The target is a peptidoglycan hydrolase-like protein with a peptidoglycan-binding domain, from Bacillaceae.

Target sequence: MILRHGDRGKNVEQLQEDLLTLGENLPNYGADGHFGDETEAAVRSFQSRHNLHVDGVVGPETFGQIERLLAADEELYRVQVGAFSTRENAETIEEQLKNDGYDTYIVKG

Starting nanobody, numbered sequentially along the chain: QVQLVESGGALVQPGGSLRLSCAASGFTVSDRWMRWYRQAPGKEREWVAGMNADGDYTSYEDSVKGRFTISRDDARNTVYLQMNSLKPEDTAVYYCNVFVYRRYWGQGTQVTVSS

Predicted complex (target, then binder):
């Protein structure tokens, strides 16, 4: 199975949840089941971090690395630093935190 | 509450077969990617097999390909791991795993392959 830009459905949603678990960012849309530019960027980031072929396409090699990393069972303690009515306000805070050295992402919910 | 309960682990001889079950509650197995992992004493947990929500994609770790088969019964909300041609190196505690807003693990079931 191959997942790539333009794909949609439950397979894409599960990929997105796994990428979020493994520390990638989906700041605009989250795990929405649509493989768009944001998801492709997260896949490329994942592939680069784990020394895979960086093509933004999720094939057997990238799936295999995801599955191996999920075996580590890292629990993440997440701190929500705010909730905002506009994305622009959330991005302002995110930029400040990233400048201070924190990894951040925005969840629309 | 999400819960995973593995069963079916046993002591078997090399070359034997065993079927593990992962009974799920708190979610529907056909809505989620289901995975099996195993951990031998003194080793890190390793991935074994996975199945996507639609059930049309399965994948396996290289050392178990052709010997192990992941399947599920949607009516029983249960995932299986059929293990054939068992070897001593398959000795481990086997866990199933799911993500539902966070990662959940079962308690594990012991498989021992020994003469």
């Amino acid at each position: 199975m191959i997942l790539r830009h333009g794909d949609r459905g439950k397979n894409v949603e599960q990929l997105q949840e796994d990428l979020l678990t493994l520390g990638e960012n989906l700041p605009n849309y989250g795990a929405d089941g649509h493989f768009g530019d944001e998801t492709e960027a997260a896949v490329r980031s994942f592939q680069s971090r784990h020394n895979l072929h960086v093509d933004g396409v999720v094939g057997p090699e990238t799936f295999g690395q995801i599955e191996r990393l999920l075996a580590a069972d890292e629990e993440l303690y997440r701190v929500q630093v705010g909730a905002f009515s506009t994305r622009e306000n959330a991005e302002t805070i995110e930029e400040q935190l990233k400048n201070d050295g924190y990894d951040t992402y925005i969840v629309k919910g | 509450q999400v819960q995973l309960v593995e069963s079916g682990g046993a002591l078997v001889q090399p070359g034997g077969s065993l079927r593990l079950s992962c009974a799920a509650s708190g979610f529907t197995v056909s809505d989620r990617w289901m995975r099996w992992y195993r951990q031998a004493p003194g080793k890190e947990r390793e991935w074994v097999a996975g199945m996507n929500a639609d059930g049309d994609y399965t994948s396996y770790e290289d050392s178990v390909k052709g010997r192990f088969t992941i399947s599920r019964d949607d009516a029983r909300n249960t995932v299986y791991l059929q293990m054939n041609s068992l070897k001593p190196e398959d000795t481990a505690v086997y866990y199933c795993n799911v993500f539902v807003y966070r990662r959940y693990w079962g308690q594990g079931t012991q498989v021992t392959v020994s003469s």

All structures and binding effects described here are computed predictions, not measurements.

Round 1 applies D31->W + N52->S + R102->G to the starting nanobody, the initial template, and the combination is predicted to be harmful. In the template, D31 of CDR1 forms a salt bridge with target K10, N52 of CDR2 hydrogen-bonds to target N11, and R102 of CDR3 pairs with target E75. The variant cannot be placed reliably on the target. Losing these polar contacts is a plausible cause, but no single mutation can be blamed, and none is kept.

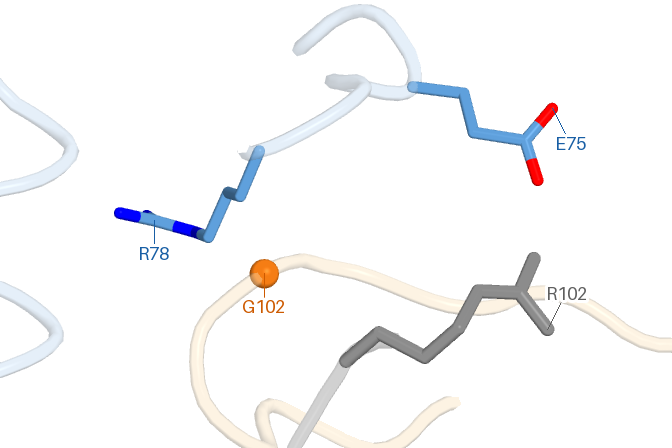
R102->G is shown near target E75 and R78, with the old side chain in gray, the new one in orange and target residues in blue. Dashes in these pictures mark polar contacts in a single prediction; the text counts only contacts that most of the models share.

Round 2 tests R32->K + F99->T + Y101->E, which is predicted to be helpful. In CDR1, K32 preserves the salt bridge with target E17. In CDR3, F99 only packs against E17, whereas T99 keeps that packing, hydrogen-bonds to target D18 and makes a backbone hydrogen bond with target Q14. Binder E101 grazes E17, where the tyrosine has no lasting contact. Elsewhere, binder R103 exchanges its salt bridge with D18 for hydrogen bonds to the backbone of target L69 and A72, and binder W105 settles against target L70. A small hydroxyl side chain at 99 may suit this polar helix face, although its effect is not isolated. All three mutations enter the template.

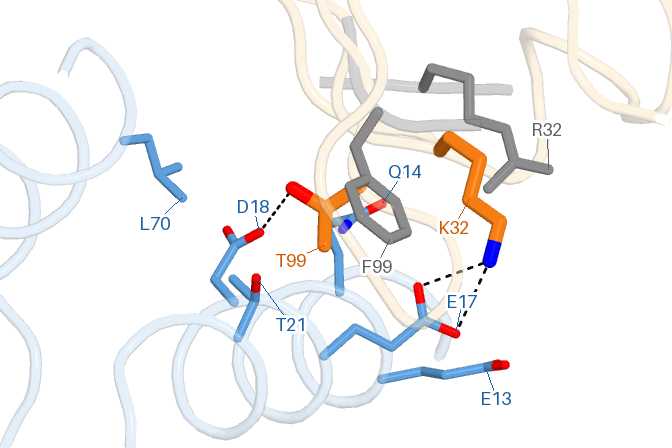
F99->T and R32->K are shown with target residues including Q14, E17 and D18.

In round 3, S30->D is predicted to be harmless, leaving the design about level with the template. S30 in CDR1 only brushes target K10, while D30 makes a backbone hydrogen bond with it. The added charge forms no salt bridge, which may be why it brings no clear gain. The template keeps S30.

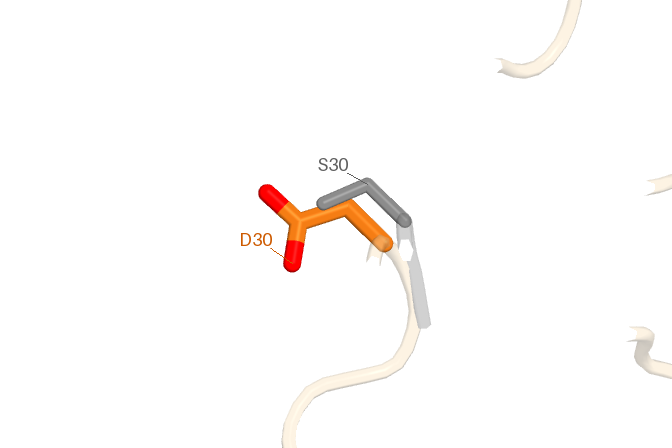
S30->D is shown alone, with no target residue near enough to draw.

Round 4 combines D31->W + R35->W + R103->Y and is predicted to be very harmful. Binder D31 ordinarily pairs with target K10, R35 of CDR1 pairs with target D18 and E67, and R103 of CDR3 bonds to the target backbone. With aromatic rings replacing all these charged side chains, no dependable bound arrangement emerges. Lost charge pairing and added bulk could both contribute, and the template stands.

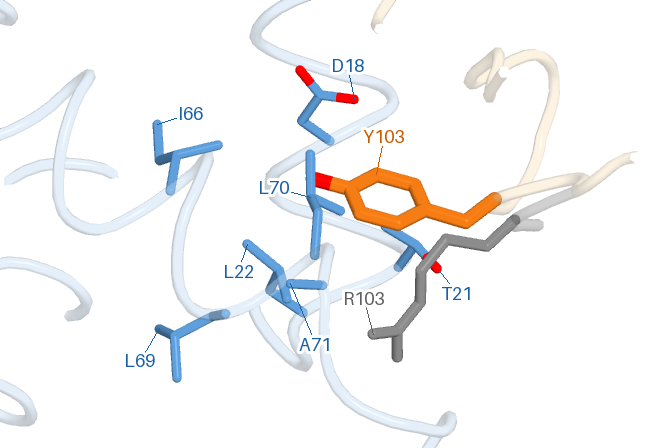
R103->Y is overlaid on the template's pose, near target residues including D18, T21, L69 and L70.

Round 5 makes the single mutation R35->M, which is predicted to be very harmful. The binder's arginine forms salt bridges with target D18 and E67, both on helices, and also packs against E67. Methionine is long and flexible but uncharged, and the variant finds no convincing position on the target. This suggests that a positive charge between these acids matters more than filling the space. R35 stays.

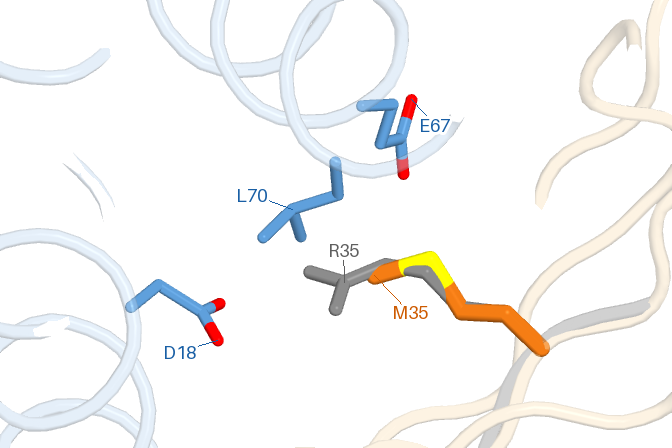
R35->M is overlaid on the template's pose beside target D18, E67 and L70.

Taken alone in round 6, R103->Y is predicted to be very harmful. Binder R103 hydrogen-bonds to the backbone of target L69 and A72 and lies against target L70 and E74. The tyrosine variant has no reliable placement, so one can only infer that a rigid ring fits poorly at this helix end. This mutation could by itself account for a loss like that of round 4, and it is discarded.

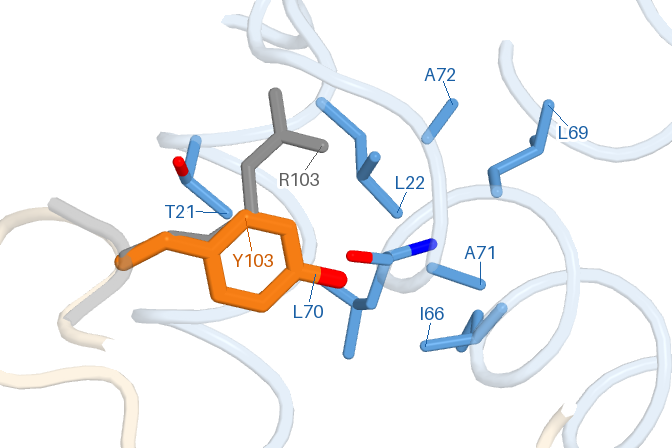
R103->Y is superimposed on the template's pose, with target residues including T21, L69, L70 and A72.

Round 7 tries R103->N, and the mutation is predicted to be helpful. In place of arginine's packing and its bonds to target L69 and A72, asparagine hydrogen-bonds to the backbone of target L70 and D73. Binder E101 also gains a backbone hydrogen bond with target E17, although framework Y37 loses its packing on L70 and framework R45 its salt bridge with D73. A short amide may meet the exposed backbone at the helix end more easily than a long, flexible side chain. N103 joins the template.

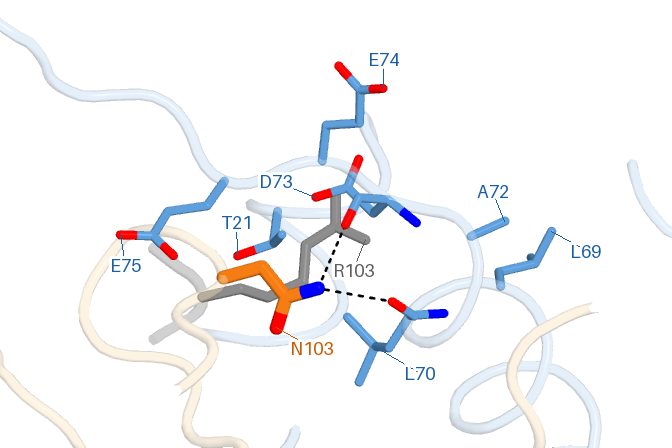
R103->N is shown with target residues including L69, L70, A72 and D73.

In round 8, R102->A is predicted to be harmless, with no clear change either way. In the current template, this CDR3 arginine hydrogen-bonds to the backbone of target L76 but also lies near the like charge of target R78. Alanine makes no persistent contact, so the lost bond and the relieved repulsion may cancel. The template is unchanged.

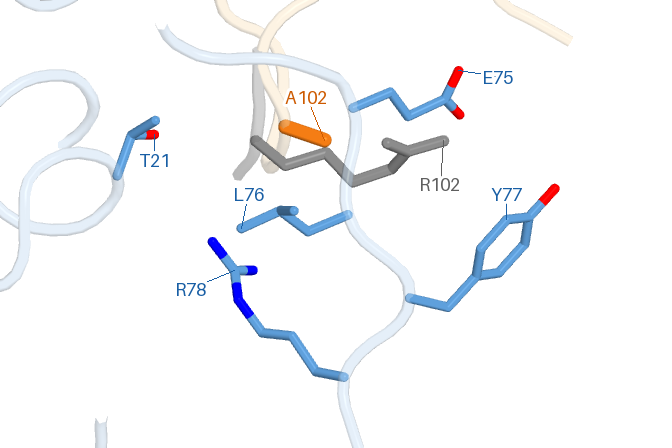
R102->A is shown near target T21, E75, L76, Y77 and R78.

R102->S, in round 9, is also predicted to be harmless. Serine gives up the bond to target L76 and only skims target T21. Its hydroxyl finds no steady partner, so it appears to offer nothing beyond alanine, and it is not adopted.

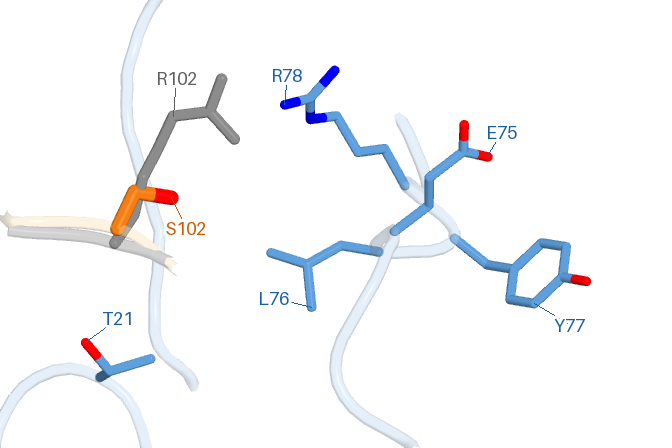
R102->S is shown with target T21 and the stretch from E75 to R78.

Round 10 tests R102->T, again predicted to be harmless. Threonine lightly touches target T21 and E75 instead of bonding to L76, and binder T99 gains packing against target D18. Since alanine, serine and threonine all roughly match arginine, position 102 seems to contribute little on balance. R102 remains.

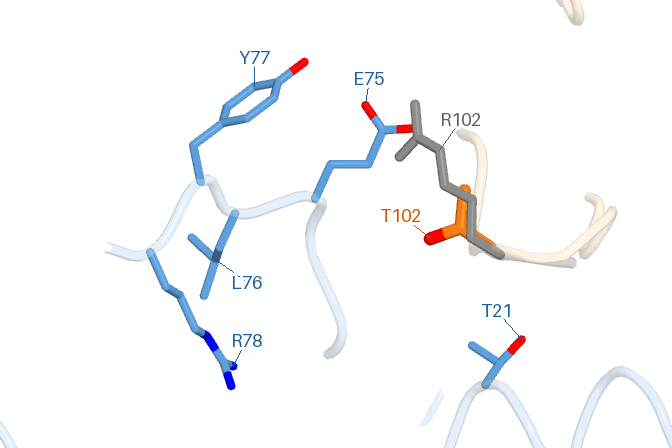
R102->T is shown with target residues including T21, E75 and L76.

The mutation in round 11, Y104->F, is predicted to be harmless. Y104 in CDR3 rests against target E75, a contact that becomes faint with phenylalanine, while binder N52 picks up packing on target M1. The tyrosine hydroxyl appears dispensable, but removing it brings no advantage and the template retains Y104.

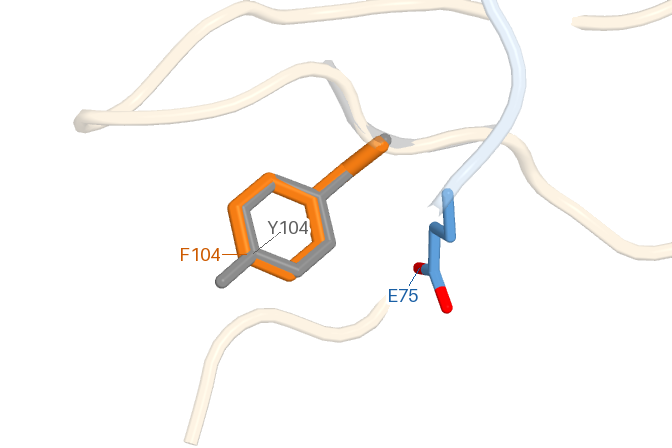
Y104->F is shown beside target E75.

Round 12 introduces A53->G, which is predicted to be helpful. A53 in CDR2 packs against target K10, whereas glycine has no stable contact of its own. The gains appear around it: binder D54 forms a salt bridge with K10, binder S30 makes a backbone hydrogen bond with the same lysine, and binder N52 trades packing on target N11 for a hydrogen bond. Removing the methyl group may give the lysine room, or let the loop bend so that its polar groups reach their partners. G53 is carried forward.

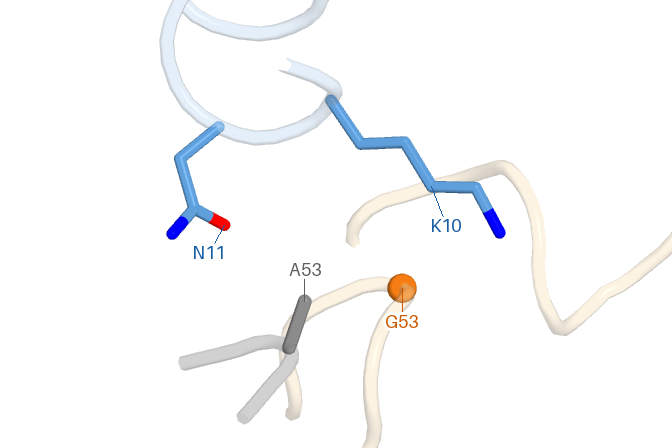
A53->G is shown with target K10 and N11.

In round 13, W33->L + T99->E + N103->F is predicted to be very harmful. W33 of CDR1 normally spreads across target M1, N11, Q14 and F63, while binder T99 bonds to target Q14 and D18 and binder N103 to the backbone of target L70. The variant yields no trustworthy complex. Leucine may cover too little surface, glutamate may be repelled by target E17 and D18, and phenylalanine has no side-chain hydrogen-bond donor. These possible causes cannot be separated, and the template stands.

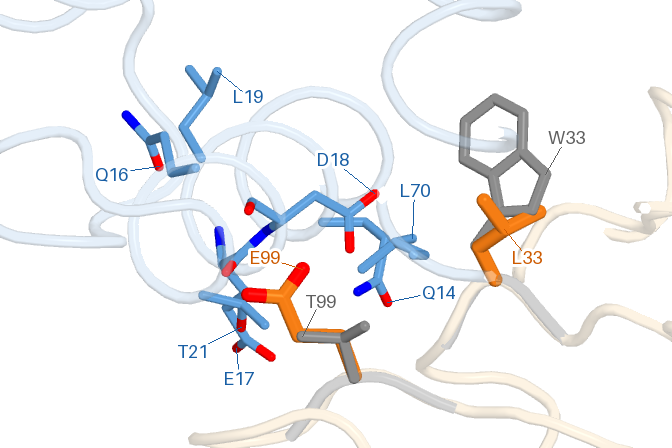
T99->E and W33->L are overlaid on the template's pose, near target residues including Q14, E17, D18 and T21.

Round 14 makes the reversion N103->R, which is predicted to be harmful. Asparagine's bond to the backbone of target L70 gives way to bonds with the backbone of target L69 and A72, packing on target T21, L70 and E74, and a salt bridge with E74. These richer contacts do not explain the loss, but the result agrees with round 7. N103 is retained.

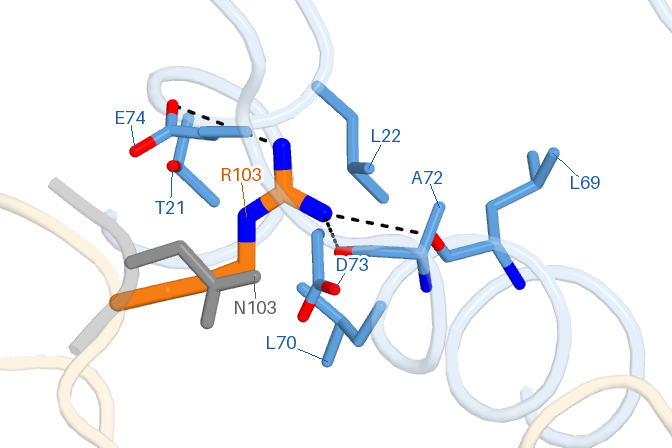
N103->R is shown with target residues including T21, L69, L70, A72 and E74.

Round 15 brings together D31->E + R35->Q + N103->T, a set predicted to be very harmful. No credible bound position is found. Binder position 31 keeps the charge that pairs with target K10, and 103 stays polar, but glutamine at 35 cannot reproduce the salt bridge with target D18. Round 5 makes that lost charge the likeliest cause, though the other mutations may contribute. None is kept.

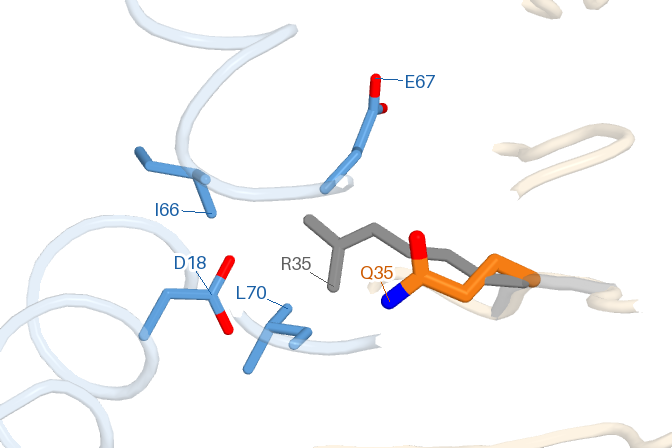
R35->Q is superimposed on the template's pose with target D18, I66, E67 and L70.

In round 16, Y57->V is predicted to be harmful. Both side chains at this CDR2 position pack against target M1. With valine, however, binder W33 loses its packing on target N11, and binder T99 loses packing on target E17 while gaining it on L70. The larger ring may help seat the whole nanobody, and Y57 stays.

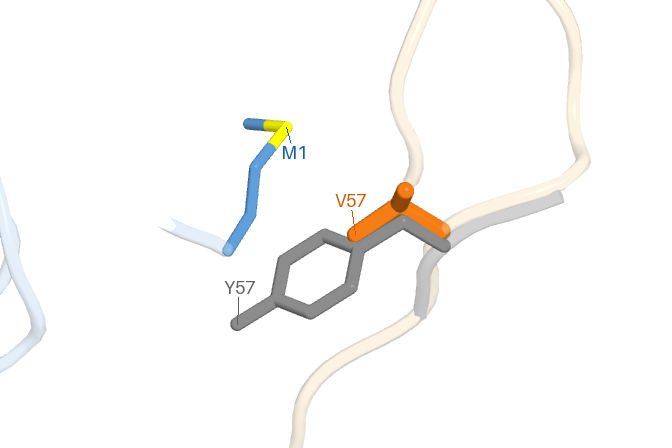
Y57->V is shown beside target M1.

The best design is the template from round 12, carrying R32->K + A53->G + F99->T + Y101->E + R103->N. It is predicted to be a far better binder than the starting nanobody, with moderate confidence in the modelled interface.

Final sequence: QVQLVESGGALVQPGGSLRLSCAASGFTVSDKWMRWYRQAPGKEREWVAGMNGDGDYTSYEDSVKGRFTISRDDARNTVYLQMNSLKPEDTAVYYCNVTVERNYWGQGTQVTVSS

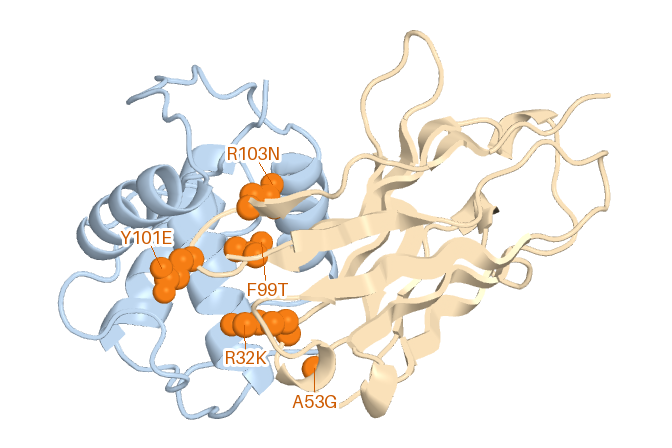
The final complex is shown with the target in pale blue, the binder in pale orange and the side chains that differ from the start as orange spheres.

Against this target, the predictions favor a binder that complements the charges on the helices. The clearest case is arginine at binder position 35, facing target D18 and E67. The modelled interface also pairs a basic residue at 32 with target E17, and acidic residues at 31 and 54 with target K10, with glycine preferred over alanine at 53. Aromatic W33 and Y57 cover the patch around target M1, while framework Y37, R45, W47 and W105 lie along target E67, L70 and A71.

In CDR3, the predictions favor compact polar side chains: asparagine at 103 against the backbone of target L70 and, less certainly because it was never tested alone, threonine at 99 beside target Q14 and D18. Position 102 tolerates small residues, and 104 accepts phenylalanine. The changes to avoid are removing the charge at 35, placing an aromatic ring or restoring arginine at 103, and shrinking Y57 to valine.